Target, the cell division protein SepF from Fusobacteriaceae: MNFDIVFLKPEKFEECMSIVEHIKKERIVHINLSKLDAKNSQRVLDFVSGAVYIQEAQIIQPGEQVFCSVPKGKSYFMDGKEKALKGDTELIDLRYDEEEEIKPKFG

Starting nanobody binder, numbered sequentially along the chain: EVQLVESGGGLVQPGRSLTLSCAASGSTVSNRLMGWYRQAPGKQRELVAAITPRKTYYADSVKGRFTISRDNAKNSIYLQMNSLRPEDTALYYCARIHELTGVYLYWGQGTQVTVSS

Here is the predicted structure of the unmutated complex.
């Protein structure tokens, strides 16, 4: 049976292979991290981010401890209150870089 | 269980200073992307400052007035807020942010800052 969206709640890191297989198949993947401790939540996101990057998918966060991978070319709508949190401003800039040296901070 | 607990908010006059603290338990904050957010009533939540192992970042509205810092021994991050203005009035909370995706992993309940004459 073919389905367009999956809802996953991993309990251990090893389930990442299944998660990325869904991303590879260009499904919308809703992932609930609430069963994982902090270490494994970090590991899951680290692993999944590679698949998201290769597939050119988007990550959005519809709520606490949940995120979605949205395939390239798919559209979504989120209530305007949530847009500011995921940040058109905060995500991309914080990951990429470092040319902030233009403003010295010496006294 | 990861908890982030903010403190240090209060009522202050314009032009004064305030230091916010965020104590983490259940996970370390060293080598992680941490941030301070604020939300005023009726407004959208906004990122104010962020800290990575190598750099700090600031929203334009607070640059030069606010300083984020980290104390690994106390597993805490701080926000030094100088030259406070009435528009800085908001509920301030800290968050742990996933470095490669920007997903907010954890955040606390916040501490209120009110700047009023």
């Amino acid at each position: 049976m073919n389905f367009d969206i999956v809802f996953l709640k991993p309990e251990k890191f090893e389930e990442c292979m299944s998660i990325v297989e869904h991303i590879k198949k260009e499904r919308i993947v809703h992932i609930n991290l609430s069963k994982l401790d902090a270490k494994n939540s970090q590991r899951v996101l680290d692993f999944v981010s590679g698949a998201v990057y290769i597939q050119e998918a988007q990550i959005i966060q519809p709520g606490e401890q949940v995120f979605c991978s949205v395939p390239k070319g798919k559209s979504y709508f989120m209530d305007g209150k949530e847009k500011a949190l995921k940040g058109d401003t905060e995500l991309i800039d914080l990951r990429y870089d470092e040319e902030e040296e233009i403003k010295p901070k010496f006294g | 269980e990861v908890q982030l607990v903010e403190s240090g908010g209060g009522l202050v006059q314009p032009g004064r200073s305030l230091t916010l603290s965020c104590a983490a338990s259940g996970s370390t904050v060293s080598n992680r992307l941490m941030g301070w957010y604020r939300q005023a009533p009726g407004k959208q939540r906004e990122l104010v400052a962020a800290i990575t192992p190598r750099k700090t970042y600031y929203a334009d509205s607070v640059k030069g007035r606010f300083t984020i810092s980290r104390d690994n021994a106390k597993n805490s991050i701080y926000l030094q807020m100088n030259s406070l203005r009435p528009e800085d009035t908001a509920l301030y909370y800290c968050a742990r942010i996933h470095e490669l995706t920007g997903v907010y992993l954890y955040w606390g309940q916040g501490t209120q800052v009110t700047v009023s004459s």

All structures here are computed models of the two proteins together, and all binding outcomes are predictions drawn from them, not measurements.

## Round 1: L33F+Y57F

Which way does the predicted affinity move with L33F+Y57F?

Result: Downward. Binder L33 in CDR1 and Y57 in CDR2 both rest against target L94. The variant cannot be placed reliably, so crowding by the new ring at 33 and loss of the hydroxyl at 57 are only possible causes. The starting design remains the parent, the best so far and the basis for the next mutations.

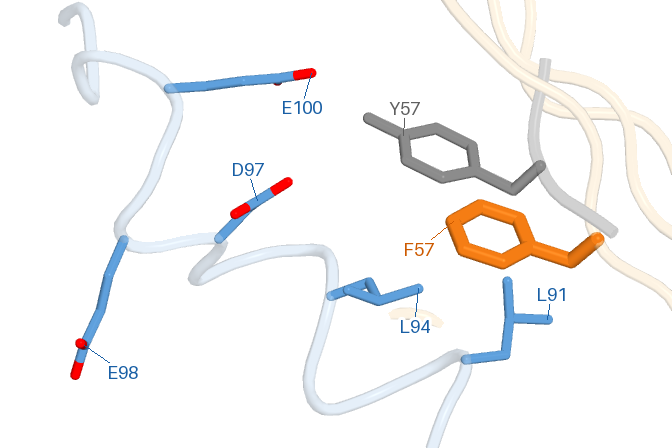
Binder Y57F is shown with the old side chain in gray, the new one in orange, and target L91, L94, D97, E98 and E100 in blue. The close-ups each come from a single predicted structure, whose polar contacts are dashed; only those that persist from model to model count as bonds in the text.

## Round 2: H98Y+Y106M

A colleague expects H98Y+Y106M to bind more poorly than the parent. Do the predictions agree?

Result: Yes, by a wide margin. In the parent's CDR3, H98 hydrogen-bonds to target Q42 and D46 and lies against L45, while Y106 meets target A38. No dependable pose emerges for the variant. Tyrosine probably cannot reproduce histidine's compact bonding network, though either mutation could contribute.

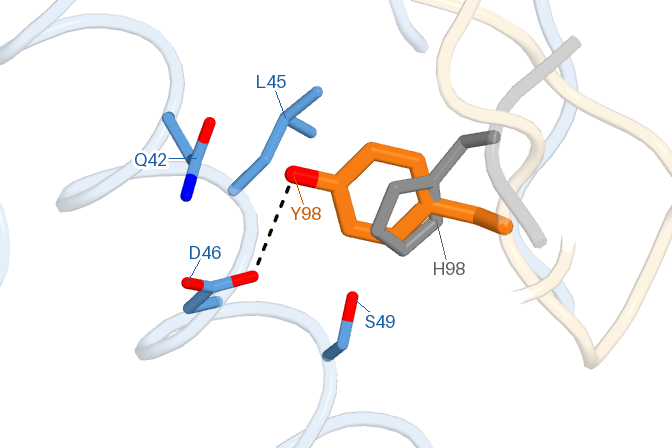
Binder H98Y is shown with target Q42, L45, D46 and S49.

## Round 3: Y57F+T101L

Does Y57F+T101L improve predicted binding, or is it a liability?

Result: Neither; it is about neutral, and the parent stays. In CDR3, leucine at 101 keeps threonine's contacts with target S49 and I59 and adds L45 and V52. However, the binder shifts, its residue 57 leaves target L94, and its R32 loses a hydrogen bond to target Q42. Gains and losses may cancel.

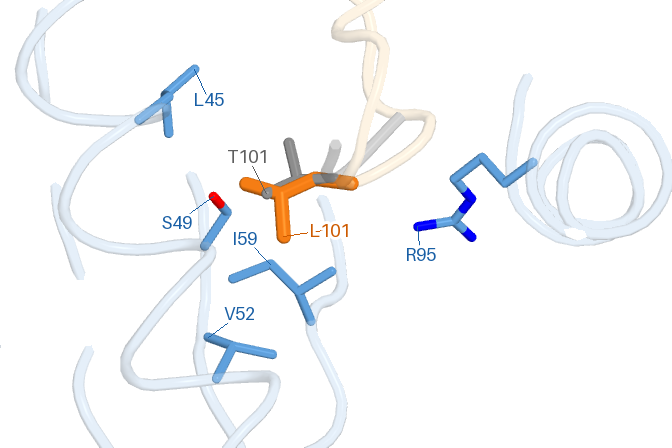
Binder T101L is shown with target L45, S49, V52, I59 and R95.

## Round 4: T56W

With T56W, would you expect a stronger or weaker binder?

Result: Neither; predicted binding is comparable. The pose moves, but neither threonine nor tryptophan at this CDR2 position holds a lasting contact with the target, which may be why so much extra bulk matters so little. The mutation is not kept.

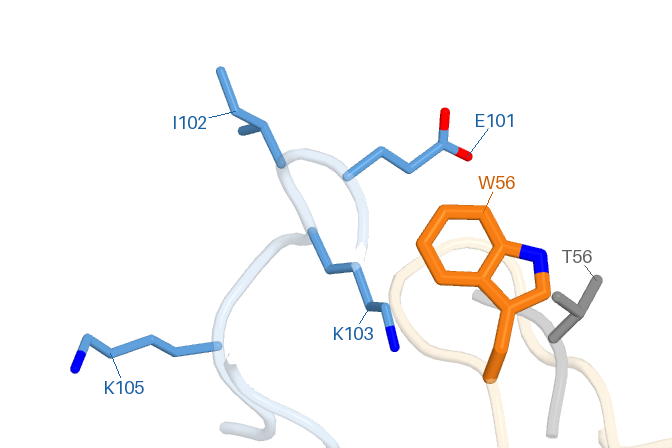
Binder T56W is shown with target E101, I102, K103 and K105.

## Round 5: S27L+T56R

Is S27L+T56R likely to harm binding?

Result: Yes, it is predicted to be harmful. In the parent, S27 in CDR1 only grazes target A38, and T56 has no stable partner. The mutations add a greasy side chain and a positive charge, and the variant's placement is uncertain. These sparse contacts do not explain the decline.

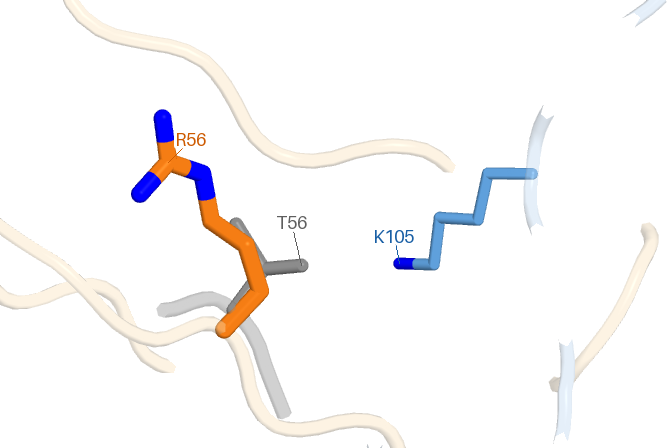
Binder T56R, overlaid on the parent's pose, is shown with target K105.

## Round 6: I97W+T101L

In which direction does I97W+T101L move the computed affinity?

Result: Sharply downward. Binder I97 in CDR3 makes no consistent target contact, while T101 touches target S49 and I59. The variant has no trustworthy pose. Since T101L is tolerated alongside Y57F in round 3, suspicion falls on the bulky tryptophan distorting the loop, but I97W is not tested alone.

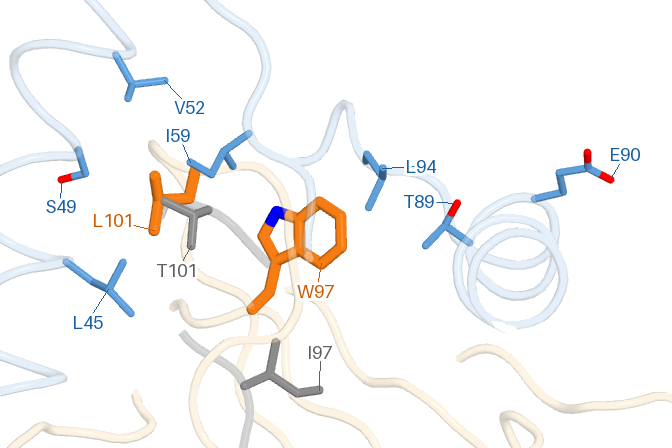
Binder I97W+T101L is shown with target L45, S49, V52, I59, T89, E90 and L94.

## Round 7: L33V

Is it true, as a colleague thinks, that L33V binds more poorly than the parent?

Result: Yes, according to the prediction. Binder L33 reaches target L94, and with valine the model no longer settles on a clear arrangement. Valine is also hydrophobic, but shorter and branched nearer the backbone. Together with round 1, this suggests that leucine's particular shape suits the site.

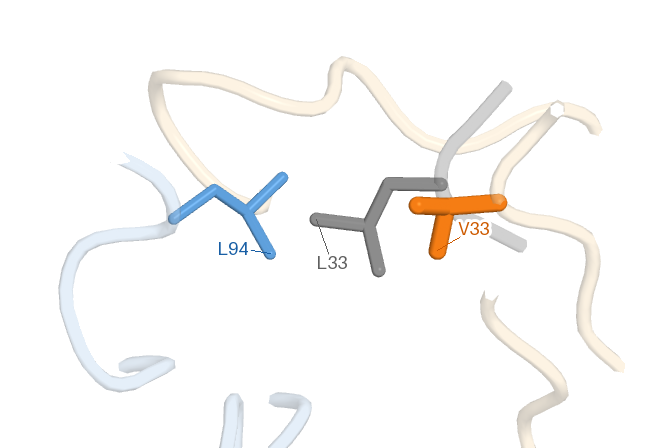
Binder L33V is shown with target L94.

## Round 8: E99R

Is E99R an improvement or a liability for modelled binding?

Result: A serious liability. Binder E99 in CDR3 sits near the like-charged target D46, so reversing its charge looks attractive. But the glutamate also hydrogen-bonds to target Q42, and the arginine variant finds no convincing pose. That bond, or the fit of the shorter side chain, may outweigh the repulsion.

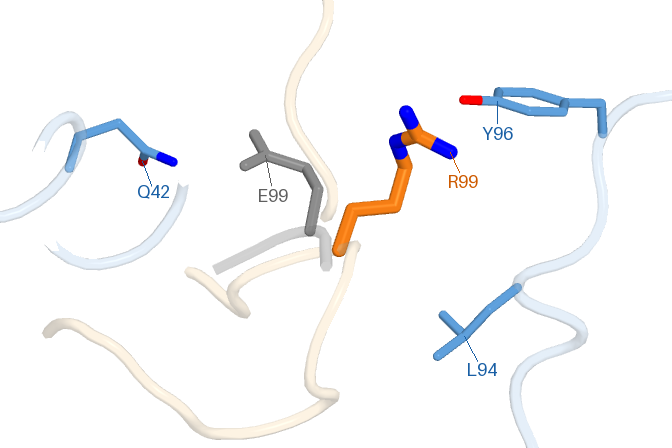
Binder E99R is shown with target Q42, L94 and Y96.

## Round 9: R32L

Would R32L make a stronger or weaker binder?

Result: Weaker, by prediction. Binder R32 in CDR1 leans on target Q42 and hydrogen-bonds to it. Leucine has neither the reach nor the polar tip, and the variant's pose is unresolved. Round 3 loses the same bond at no net cost, so arginine's length or polarity may matter beyond that bond.

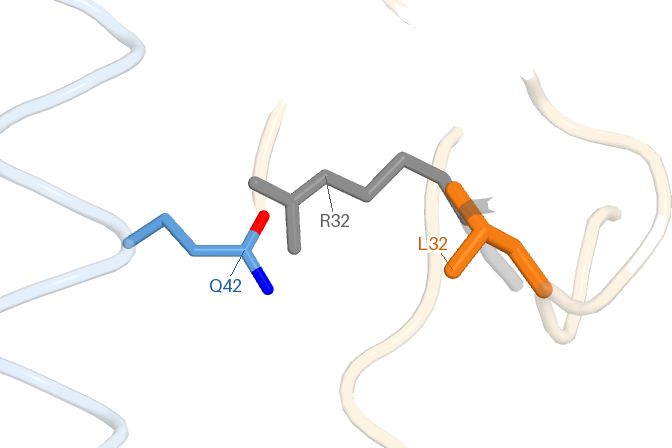
Binder R32L is shown with target Q42.

## Round 10: G102L

Is G102L likely to be harmful to binding?

Result: No, it is predicted to help. Binder G102 in CDR3 only brushes target Q61, whereas leucine nestles against L91 and I92 on a target helix. The pose shifts, bringing binder T52 onto target L94 and binder K55 onto target D97, and binder Y104 gains a hydrogen bond to target D88. Covering the hydrophobic patch plausibly drives the gain. This variant becomes the parent.

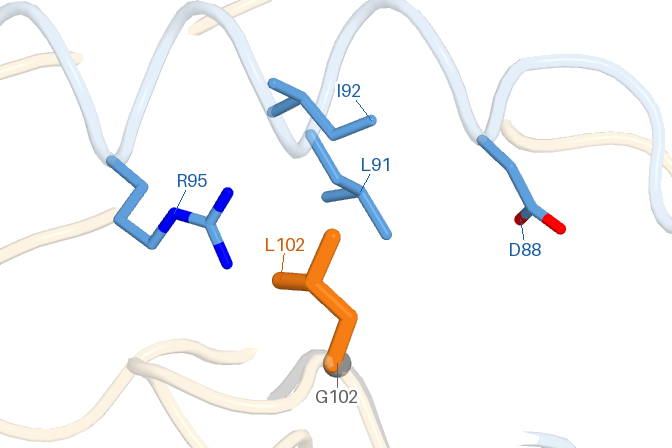
Binder G102L is shown with target D88, L91, I92 and R95.

## Round 11: K55A+T56I

Where does the predicted affinity go with K55A+T56I?

Result: Upward. In CDR2, alanine at 55 gives up lysine's contact with target D97 and only skims L94, as residue 56 does both before and after. Binder V103 also loses touch with target Q61. The contacts do not account for the improvement, but both mutations pass into the new parent.

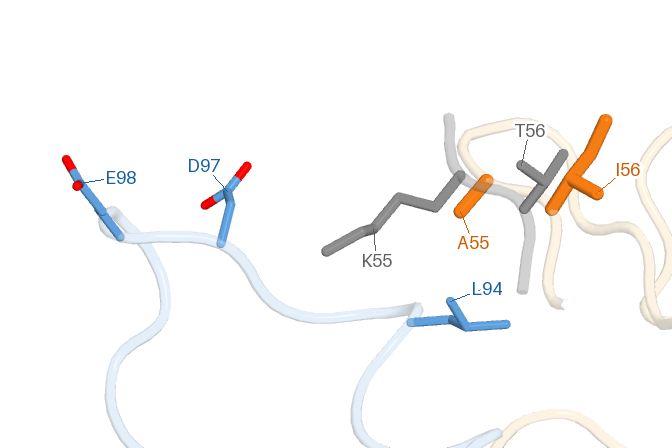
Binder K55A+T56I is shown with target L94, D97 and E98.

## Round 12: A55M+T101V

A colleague suspects that A55M+T101V weakens binding. Does the model agree?

Result: Yes, predicted binding is much weaker. Binder M55 gains contacts with target L94 and E98, and V101 retains those with target S49 and I59, but binder V103 comes away from target L45. That loss, or the removal of threonine's hydroxyl, may outweigh the added packing. Neither mutation is kept.

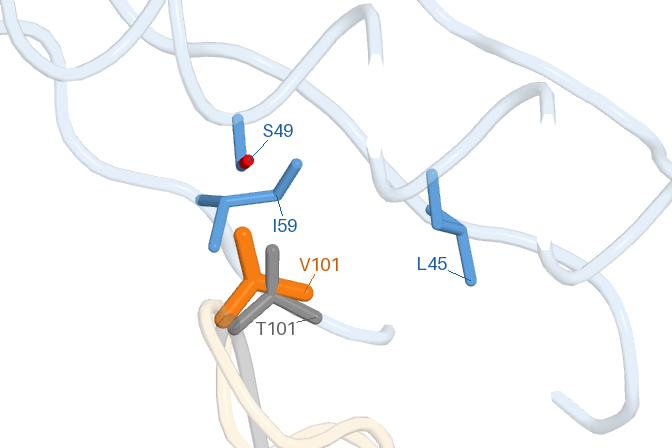
Binder T101V is shown with target L45, S49 and I59.

## Round 13: V103L+Y106S

Does V103L+Y106S help or hinder predicted binding?

Result: It hinders it greatly. In CDR3, leucine at 103 keeps target F67 but trades L45 for I59, I60 and Q61. The small serine at 106 loses tyrosine's contact with target A38, and binder T101 parts from target S49. All three lost contacts are with helical target residues, suggesting that the pair loosens the loop's hold on that face.

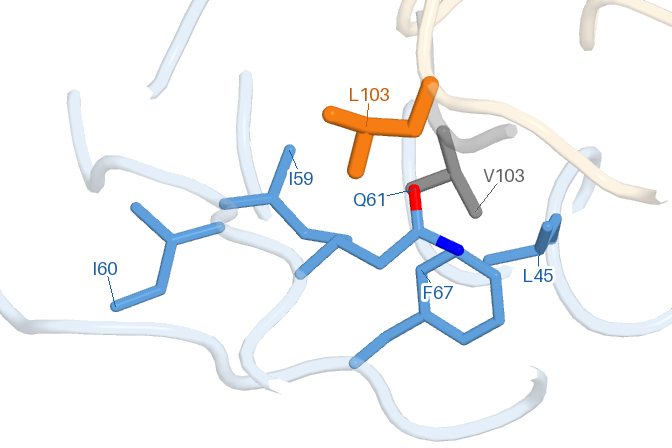
Binder V103L is shown with target L45, I59, I60, Q61 and F67.

## Round 14: Y57K+L105M

If Y57K+L105M is made, would you call the variant stronger or weaker?

Result: Stronger, in the prediction. Lysine at binder 57 keeps tyrosine's contact with target L94 but not E90. In CDR3, leucine at 105 meets only target L45, while the longer, flexible methionine also reaches S41 and Q42. That wider contact may help, as may a positive charge near an acidic stretch of the target; the two are not separated. Both join the parent.

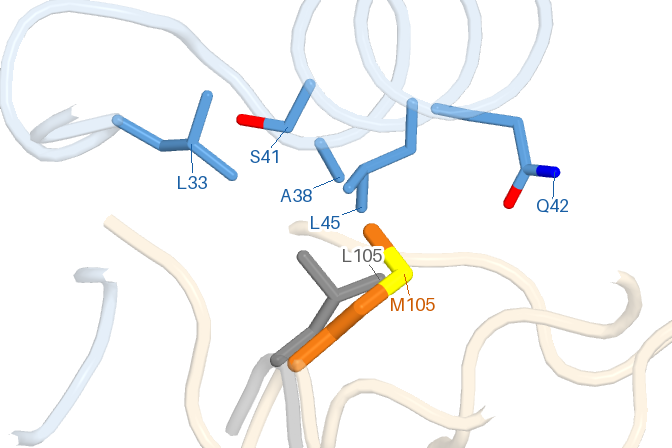
Binder L105M is shown with target L33, A38, S41, Q42 and L45.

## Round 15: R54Y+I56Y

Should we expect R54Y+I56Y to harm binding?

Result: Yes, the predicted harm is large. In the parent's CDR2, R54 forms a salt bridge with target D97, and I56 lightly touches target L94. The variant cannot be positioned with confidence. Tyrosine cannot supply the charge pairing, and position 56 tolerates a large ring in round 4, so R54Y is the likelier cause, though unproven.

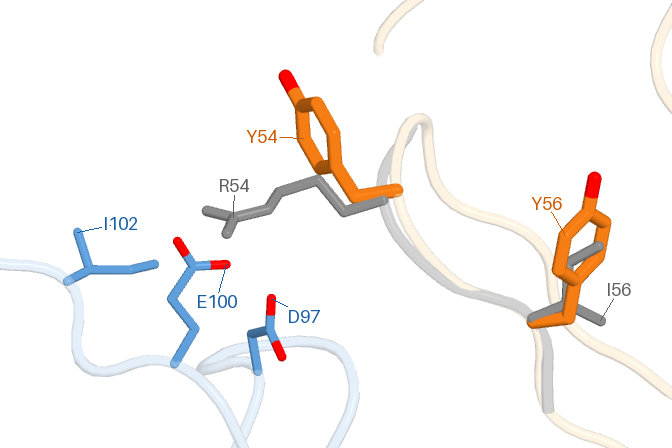
Binder R54Y+I56Y, overlaid on the parent's pose, is shown with target D97, E100 and I102.

## Round 16: A50L

Which way does A50L shift the computed affinity?

Result: Nowhere; it stays about level. Alanine at this CDR2 position grazes target L91 and L94, while leucine grazes E90. Binder K57 gains a salt bridge to target D97 and binder W107 meets target E64, but binder Y37 and L47 lose target L85 and L91, respectively. The exchange appears even, and the parent is unchanged.

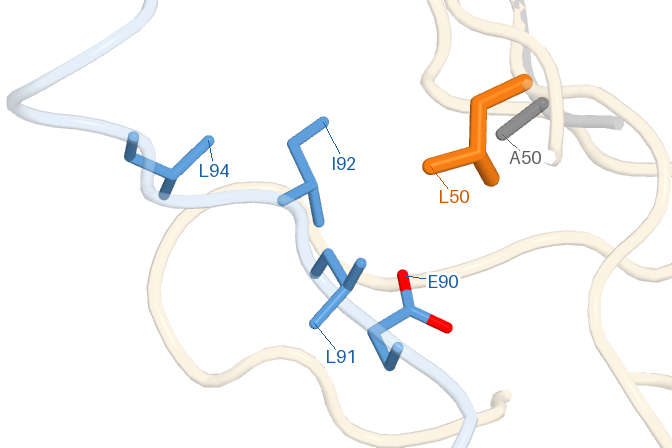
Binder A50L is shown with target E90, L91, I92 and L94.

## Round 17: R32Q+Y104V

Does R32Q+Y104V bind more poorly than the parent, as a colleague supposes?

Result: Yes, it is predicted to bind far more poorly. Binder Q32 loses target Q42. Valine at 104 preserves the backbone hydrogen bond to target Q61, but not tyrosine's packing against Q61 and L85 or its bond to D88. Binder framework residues Q44, E46 and L47 also lose contacts with target A84 and K86. A new contact between binder V2 and target A38 apparently cannot compensate.

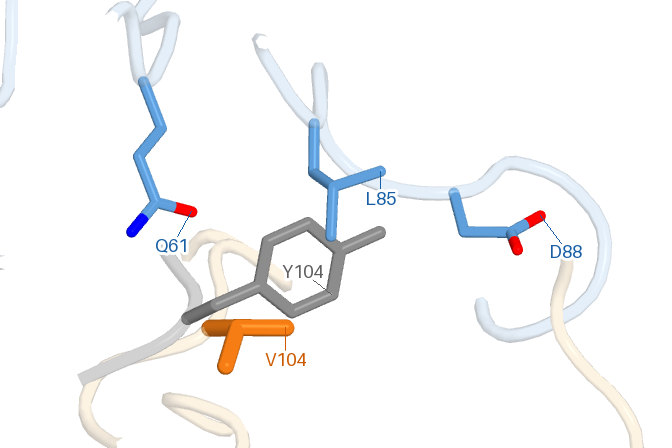
Binder Y104V is shown with target Q61, L85 and D88.

## Round 18: H98T+L102F

Does H98T+L102F improve predicted binding, or is it a liability?

Result: It is a major liability. The parent's H98 bonds to target Q42 and D46, and its L102 fits against target L91, I92 and R95. Threonine may be too short for the first job and phenylalanine too bulky for the second, but with no reliable pose both ideas remain conjecture.

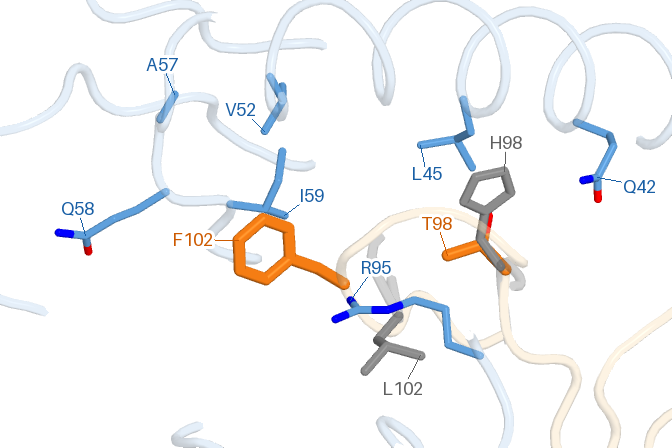
Binder H98T+L102F, overlaid on the parent's pose, is shown with target Q42, L45, V52, A57, Q58, I59 and R95.

## What the predictions favor

The best design carries K55A+T56I+Y57K+G102L+L105M and is predicted to bind far better than the start, with a confidently modelled interface.

Final sequence: EVQLVESGGGLVQPGRSLTLSCAASGSTVSNRLMGWYRQAPGKQRELVAAITPRAIKYADSVKGRFTISRDNAKNSIYLQMNSLRPEDTALYYCARIHELTLVYMYWGQGTQVTVSS

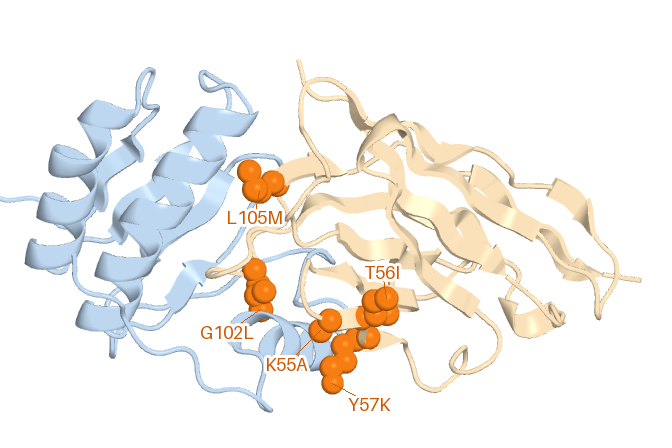
The whole final complex is shown with the target in pale blue, the binder in pale orange, and side chains that differ from the start as orange spheres.

The predictions favor an interface led by CDR3. Its polar core is binder R96, H98 and E99, all hydrogen-bonded to target Q42, with H98 also engaging target D46. Around that core they favor well-fitted hydrophobic side chains: leucine at 102 against target L91 and I92, valine at 103 against target L45 and F67, and methionine at 105 along target S41, Q42 and L45. Tyrosine at 104 offers a ring to target L85 and a hydrogen bond to D88. Only G102L is shown to help on its own.

Support comes from binder R32 at target Q42, leucine at binder 33, a positive charge at binder 54 facing target D97, and framework contacts with the target loop from A84 to G87. Binder positions 50, 56 and 57 allow some variety.

The predictions argue against shortening binder L33, putting leucine at 32 or putting arginine at 99. Paired mutations also warn, less specifically, against replacing binder H98 or R54, enlarging I97, or stripping the rings from Y104 and Y106. Extra packing is not favored when it costs the binder its hold on target Q42, L45 and S49.